Target, a DUF982 domain-containing protein from Pseudorhizobium: MRDLCFLAPVPIVVGVGYPAQIESVLGATAFLNDRPSWQRDRLYSLALKACRAALAGEIEAETARTAFTAFARRHGLLAYEDDHLPAILTDAPADARQPV

Starting minibinder, 94 residues: DLRRRYLNRFFRLLVEFAERLSEEEGEVVDDFLEDDEEPPAEDPDTDAAFYRFLRRMRRVLRAFRGRRLPREVRRLIRELRRLLRELRRELRRQ

The site is mostly helical. On the target, Leu43, Leu46, Ala50, Ala53, Ala67 and Ala70 offer nonpolar surface, alongside the polar Ser45, Thr63 and Thr66 and the basic Arg42, Lys49, Arg73 and Arg74. A loop from Gly57 to Glu60 adds acidic side chains and Ile59. The starting binder meets this surface mainly with its first two helices.

All structures and outcomes here come from computation, and none has been measured. Each variant is made from, and compared with, the best design so far, called the parent sequence. Replacements are always in the binder.

Could you say whether A49Y with R56F is a favourable change for binding the target?

Prediction: Yes, favourable. In the binder's third helix, Ala49 only grazes target Glu58, whereas the larger tyrosine packs against both Glu58 and target Ala53. Phenylalanine at 56 makes no lasting contact but removes a positive charge near target Lys49. Added packing, reduced repulsion or both could explain the gain. Both replacements enter the parent sequence.

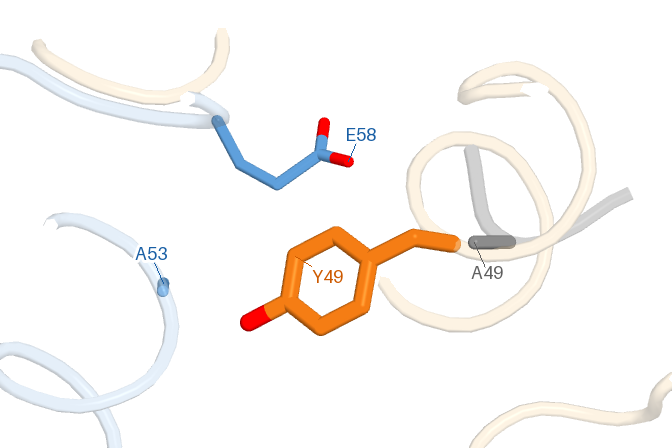
A49Y beside target Ala53 and Glu58, with the old side chain gray, the new one orange and target residues blue. Throughout, dashed lines are the polar contacts of just the one model drawn; only those that persist from model to model count as bonds in the text.

Would F11M with E34M be a step backward for this binder?

Prediction: Yes, binding worsens. Phe11, in the binder's first helix, lies against target Leu46, Lys49, Ala50, Ala53, Ile59 and Thr63. Flexible methionine keeps only Leu46, Ala50 and Thr63, and may fit this patch less well. Position 34 has no stable target contact either way. The parent sequence stays.

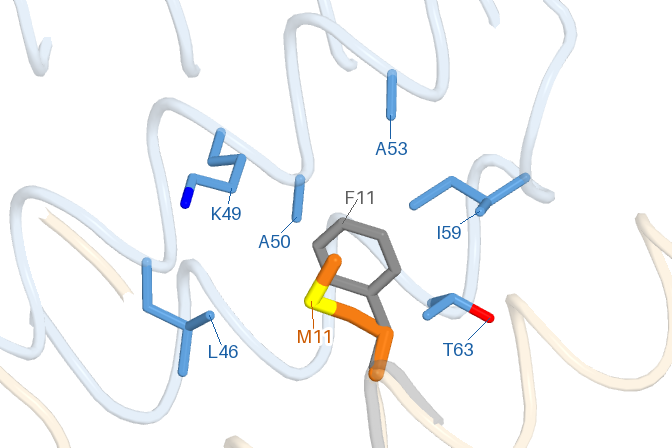
F11M with target Leu46, Lys49, Ala50, Ala53, Ile59 and Thr63.

True or false: compared with the parent sequence, combining F11M, S22A and E34K changes binding very little.

Prediction: False; binding deteriorates. Methionine gives up the same contacts as before. In the binder, Ala22 gains packing and a backbone hydrogen bond with target Arg74, Lys34 brushes target Ser45, and Phe53 and Phe56 reach target Lys49. These gains do not rescue the variant, and the shared F11M is a plausible culprit.

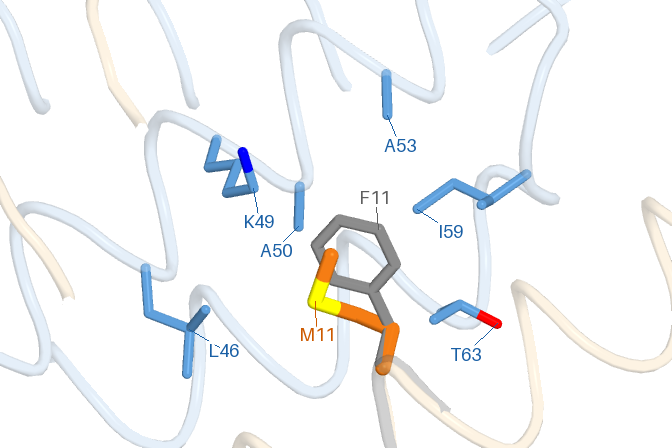
F11M amid target Leu46, Lys49, Ala50, Ala53, Ile59 and Thr63.

Describe how the L14G, E27V variant binds compared with the parent sequence.

Prediction: It binds more weakly. Binder Leu14 packs against target Leu46, which glycine hardly reaches. Glycine also tends to destabilise helices, so the cost may be twofold. Position 27 only skims target Arg42 with either side chain.

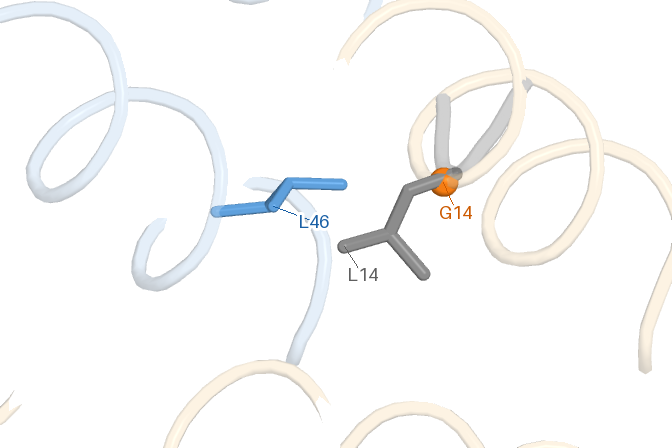
L14G next to target Leu46.

Is the combination of E23Q, E27W and D35A favourable for binding?

Prediction: No, unfavourable. The binder's second helix loses its light contacts from Glu23 and Glu27 to target Arg42 and from Asp35 to target Lys49. The binder shifts, bringing its Val15 against target Thr66. Removing this much negative charge near basic residues may weaken the overall attraction.

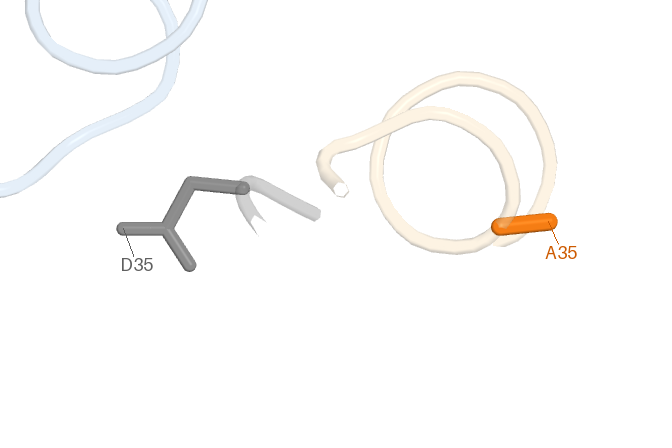
D35A, with the old binder overlaid on the new pose and no target residue near enough to draw.

Would R4V, R12F and L14I together set this binder back?

Prediction: Yes, binding worsens. Binder Arg12 hydrogen-bonds to target Thr63 and Thr66; phenylalanine packs against both but cannot supply those bonds, a likely cost. In the same helix, Val4 still meets target Glu58 and Ile14 still meets target Leu46. A new salt bridge from binder Asp36 to target Lys49 does not make up the difference.

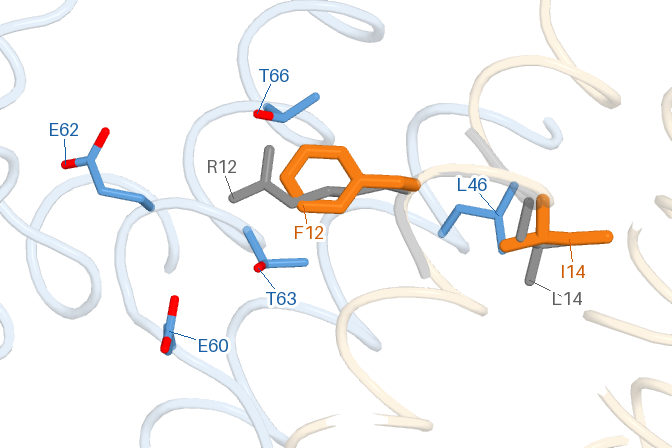
R12F and L14I with target Leu46, Glu60, Glu62, Thr63 and Thr66.

True or false: A18L with F32Q leaves binding much as it is.

Prediction: False; binding deteriorates. Binder Ala18 touches target Leu43 and makes a backbone hydrogen bond to target Arg74. Leucine loses that bond while extending its packing to target Arg42 and Leu46. Glutamine at 32 abandons the phenylalanine's contact with target Lys49, although binder Phe56 now reaches that lysine. Either replacement could be responsible.

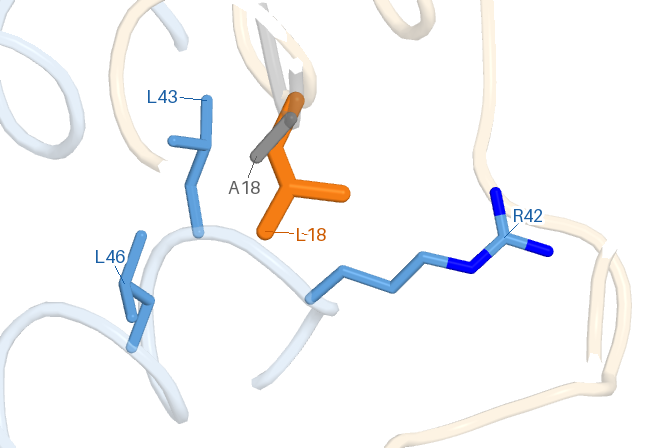
A18L with target Arg42, Leu43 and Leu46.

How does the N8H, E27R, D30E variant bind relative to the parent sequence?

Prediction: It binds far more weakly. Binder Asn8 packs against target Ile59 and Glu60 and hydrogen-bonds to the Glu60 backbone and Thr63. Bulkier histidine keeps only the Thr63 bond. Binder Arg12 also lets go of Thr63, and Phe11 of target Ala53. Meanwhile, position 30 trades its salt bridge with target Arg42 for packing alone, and position 27 loses touch with it. Polar anchoring appears to suffer at both ends of the site.

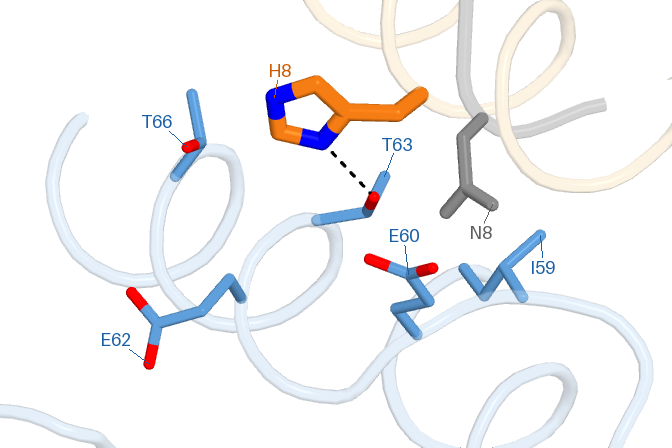
N8H with target Ile59, Glu60, Glu62, Thr63 and Thr66.

Could you say whether A18V, E23D and L33Q together favour binding?

Prediction: Neutral, neither favourable nor harmful. Binder Val18 packs against target Arg42, Leu43 and Leu46 but loses the backbone bond to Arg74. Asp23 drops a faint contact with Arg42. Glutamine at 33 gives up leucine's packing against target Arg42, Ser45, Leu46 and Lys49, while binder Phe56 picks up Lys49. Gains and losses may cancel. The parent sequence is retained.

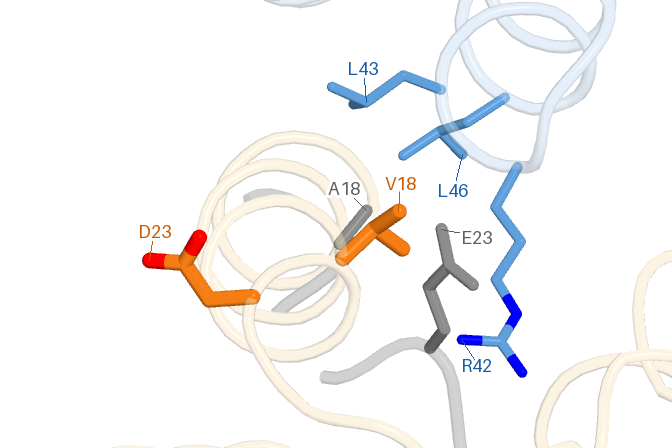
A18V and E23D with target Arg42, Leu43 and Leu46.

Would L7A, L14A and D35E be a step backward?

Prediction: Yes, binding worsens. Binder Leu7 rests against target Glu58, whereas alanine only grazes Glu58 and Ile59. Ala14 still meets target Leu46, now joined by binder Phe32, and position 35 remains marginal to target Lys49. Shortening both first-helix leucines probably buries less nonpolar surface.

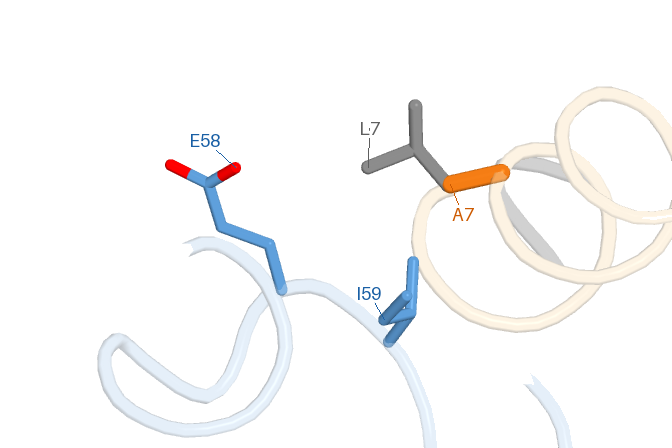
L7A beside target Glu58 and Ile59.

True or false: L14A with L33A makes little difference to binding.

Prediction: False; binding deteriorates. Ala14 keeps contact with target Leu46, but Ala33 loses leucine's broad packing and merely brushes target Ser45. The binder resettles, with its Ser22 on target Arg74, Phe32 on target Leu46 and Glu25 in a salt bridge with target Arg42. Trimming both leucines around Leu46 may cost more than these contacts return.

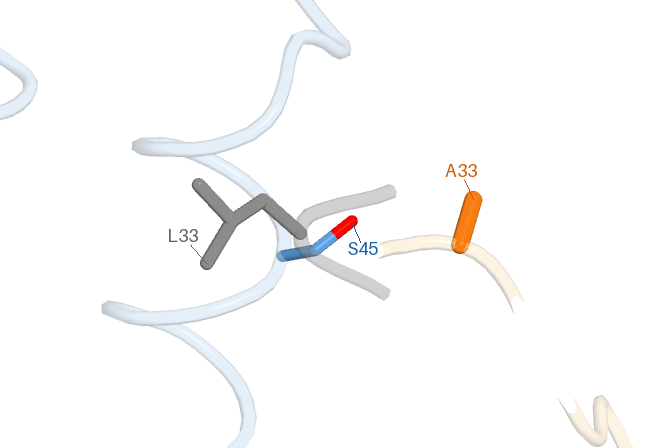
L33A near target Ser45, with the old binder overlaid on the new pose.

Describe how the E19Q, E34P variant binds compared with the parent sequence.

Prediction: It binds much more weakly. Binder Glu19 packs against target Leu43 and Ala70, forms a salt bridge with Arg73 and makes a backbone hydrogen bond to Arg74. Neutral glutamine retains only Ala70, and binder Arg12 loses its bond to target Thr66. Position 34 makes no lasting contact, but proline may distort the second helix, so the lost charge cannot take all the blame.

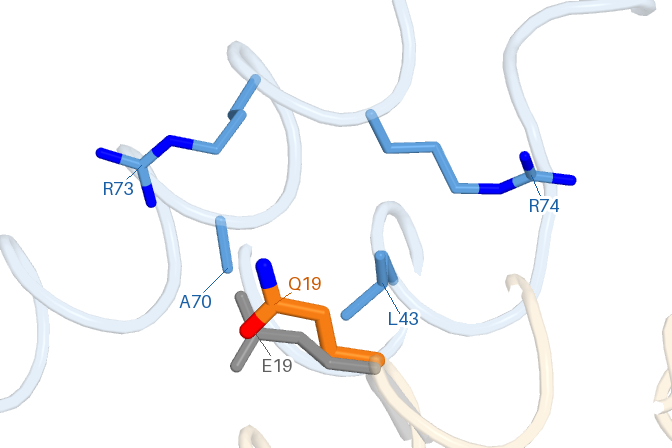
E19Q with target Leu43, Ala70, Arg73 and Arg74.

Are L7Y, L33Y and D35M together a favourable change?

Prediction: No, strongly unfavourable. In the binder, Tyr7 adds target Ile59 to its Glu58 contact, but Tyr33 keeps only target Ser45 and Met35 leaves target Lys49. Binder Phe11 also loses target Ala53, and Arg12 its bond to target Thr66. Since glutamine at 33 sheds its contacts in a neutral variant, lost packing there seems insufficient; the bulky rings may disturb how the helices sit.

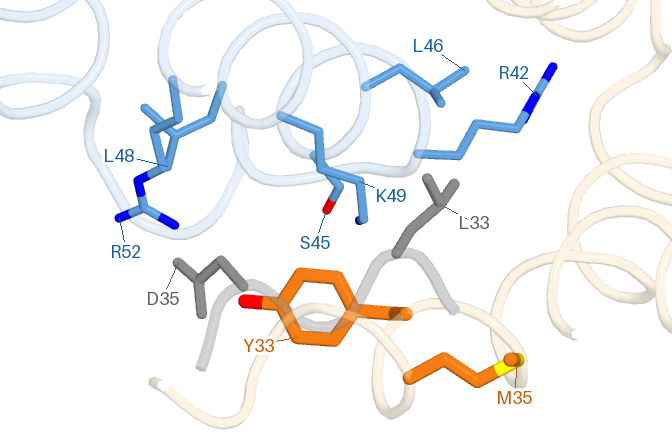
L33Y and D35M with target Arg42, Ser45, Leu46, Leu48, Lys49 and Arg52.

Would R12N with L14P move this binder backward?

Prediction: Yes, binding worsens greatly. The shorter asparagine touches target Thr66 but loses arginine's hydrogen bonds to both threonines. Proline scarcely contacts target Leu46 and probably disrupts the first helix. Binder Phe11 also leaves Leu46, and the arrival there of binder Val29 and Phe32 does not compensate.

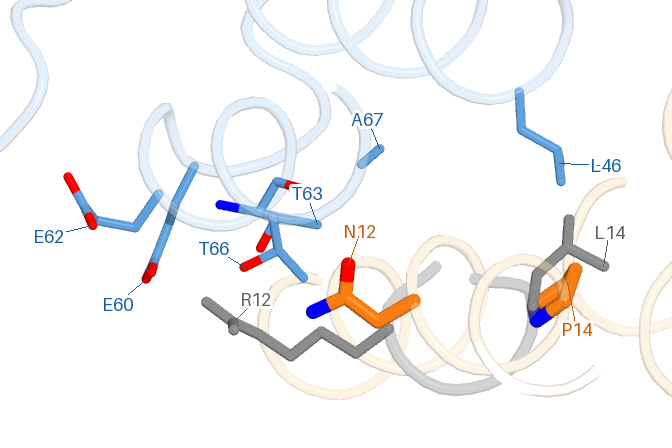
R12N and L14P with target Leu46, Glu60, Glu62, Thr63, Thr66 and Ala67.

True or false: R4Q with D35E changes binding very little.

Prediction: False; binding improves. Binder Arg4 packs against target Glu58, whereas glutamine's amide hydrogen-bonds to the backbone of target Gly57. Glu35 loses a faint contact with target Lys49. The new bond is a plausible contributor, though neither replacement is tried alone. Both join the parent sequence.

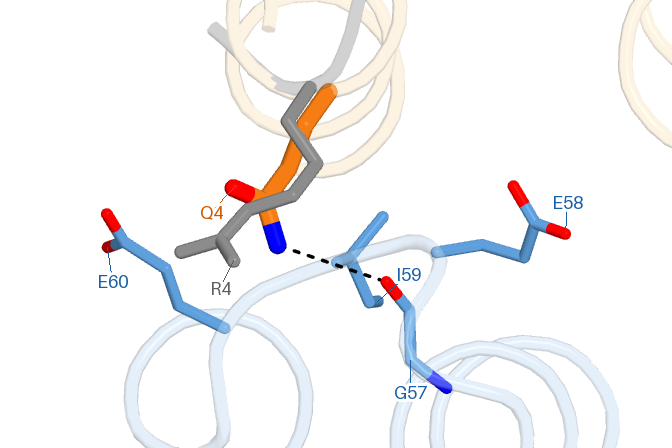
R4Q beside target Gly57, Glu58, Ile59 and Glu60.

How does the L14R, S22P variant bind compared with this updated parent sequence?

Prediction: It binds far more weakly. Arginine at 14 still touches target Leu46 but brings charge onto a nonpolar patch near target Lys49. Proline at 22 drops a light contact with target Arg42 and may constrain the binder's loop. Despite new contacts at binder Ala18 and Asp30, Gln4 loses its bond to target Gly57, Leu21 its packing on Arg42 and Tyr49 its packing on target Glu58.

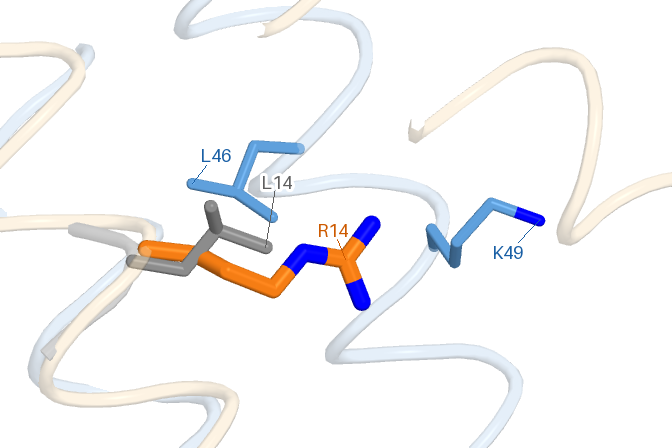
L14R with target Leu46 and Lys49.

Could you say whether F11I, E19I and L21Q together favour binding?

Prediction: No, strongly unfavourable. The replacements remove the binder's Phe11 ring from the central patch, Glu19's charge from target Arg73 and Leu21's nonpolar side chain from target Arg42. The modelled complex has no reliable arrangement, so new contacts cannot explain the result or single out a cause.

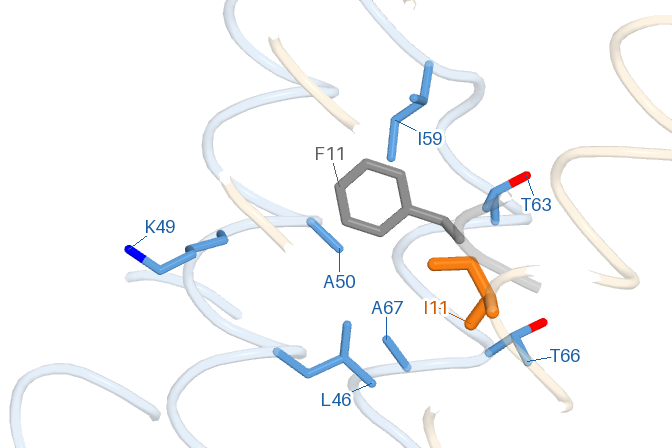
F11I with target Leu46, Lys49, Ala50, Ile59, Thr63, Thr66 and Ala67.

Would F11V, D30N and D47G be a step backward?

Prediction: No, a step forward. Binder Val11 keeps only target Thr63. However, where Asp30 now just grazes target Arg42, asparagine packs against target Asp41 and Arg42 and hydrogen-bonds to Ser45 and the Arg40 backbone. Gly47, in a binder loop, brushes target Glu58. Binder Leu7, Ala18 and Leu33 gain packing on target Ile59, Leu43 and Leu46 respectively, while Gln4 loses its Gly57 bond and Leu21 its Arg42 packing. Asn30's bonds may outweigh the lost ring, or valine may let the helices settle differently. All three replacements are kept.

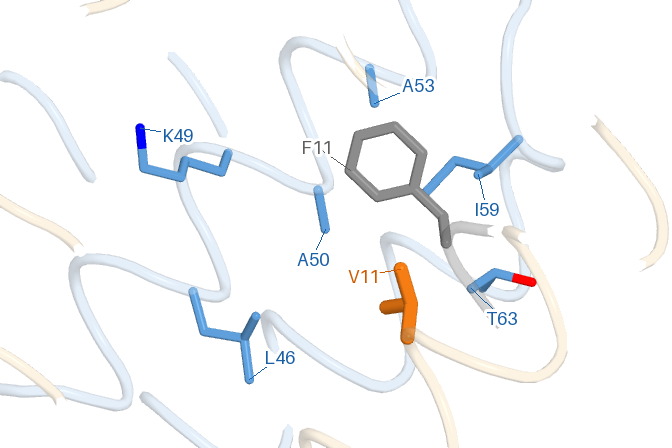
F11V with target Leu46, Lys49, Ala50, Ala53, Ile59 and Thr63.

This variant is the best overall. It carries R4Q, F11V, D30N, D35E, D47G, A49Y and R56F, and is predicted to bind far better than the starting design, with a confidently modelled interface.

Final sequence: DLRQRYLNRFVRLLVEFAERLSEEEGEVVNDFLEEDEEPPAEDPDTGAYFYRFLRFMRRVLRAFRGRRLPREVRRLIRELRRLLRELRRELRRQ

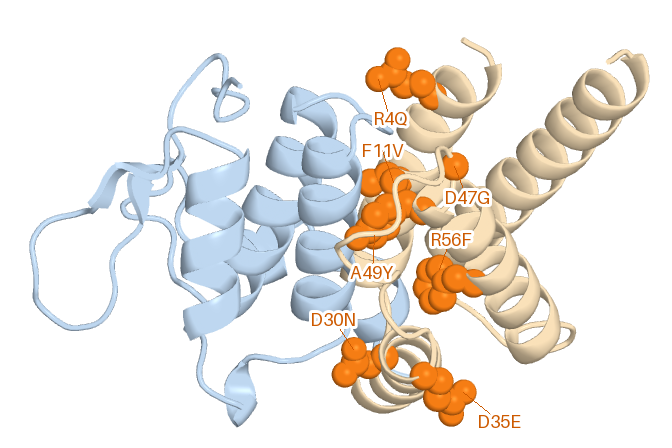
The final complex, with the target pale blue, the binder pale orange and side chains that differ from the start as orange spheres.

What does this target want from a binder? Because replacements come in groups, the lessons for single positions are inferences. The predictions favor nonpolar cover for target Leu43 and Leu46, supplied by binder Leu14, Val15, Ala18, Leu33 and Phe53. Every variant that replaces Leu14 fares worse, whereas valine at 18 with glutamine at 33 is tolerated. Position 11 need not be aromatic: valine serves in the final combination, although the methionine and isoleucine variants fall short.

Around that patch, the predictions favor well-placed hydrogen-bonding side chains: binder Asn8 for target Glu60 and Thr63, Arg12 for target Thr63 and Thr66, and Asn30 for target Arg40 and Ser45. They also favor keeping binder Glu19 against target Leu43 and Ala70, although its salt bridge is absent from the final model, where binder Glu23 pairs with target Arg74. The target's Glu58 loop suits packing from binder Gln4, Leu7 and Tyr49, with backbone hydrogen bonds from the start of the third helix.

The predictions argue against proline or glycine within the binding helices, tyrosines together at 7 and 33, stripping the second helix of its acidic residues, and positive charge close to target Lys49.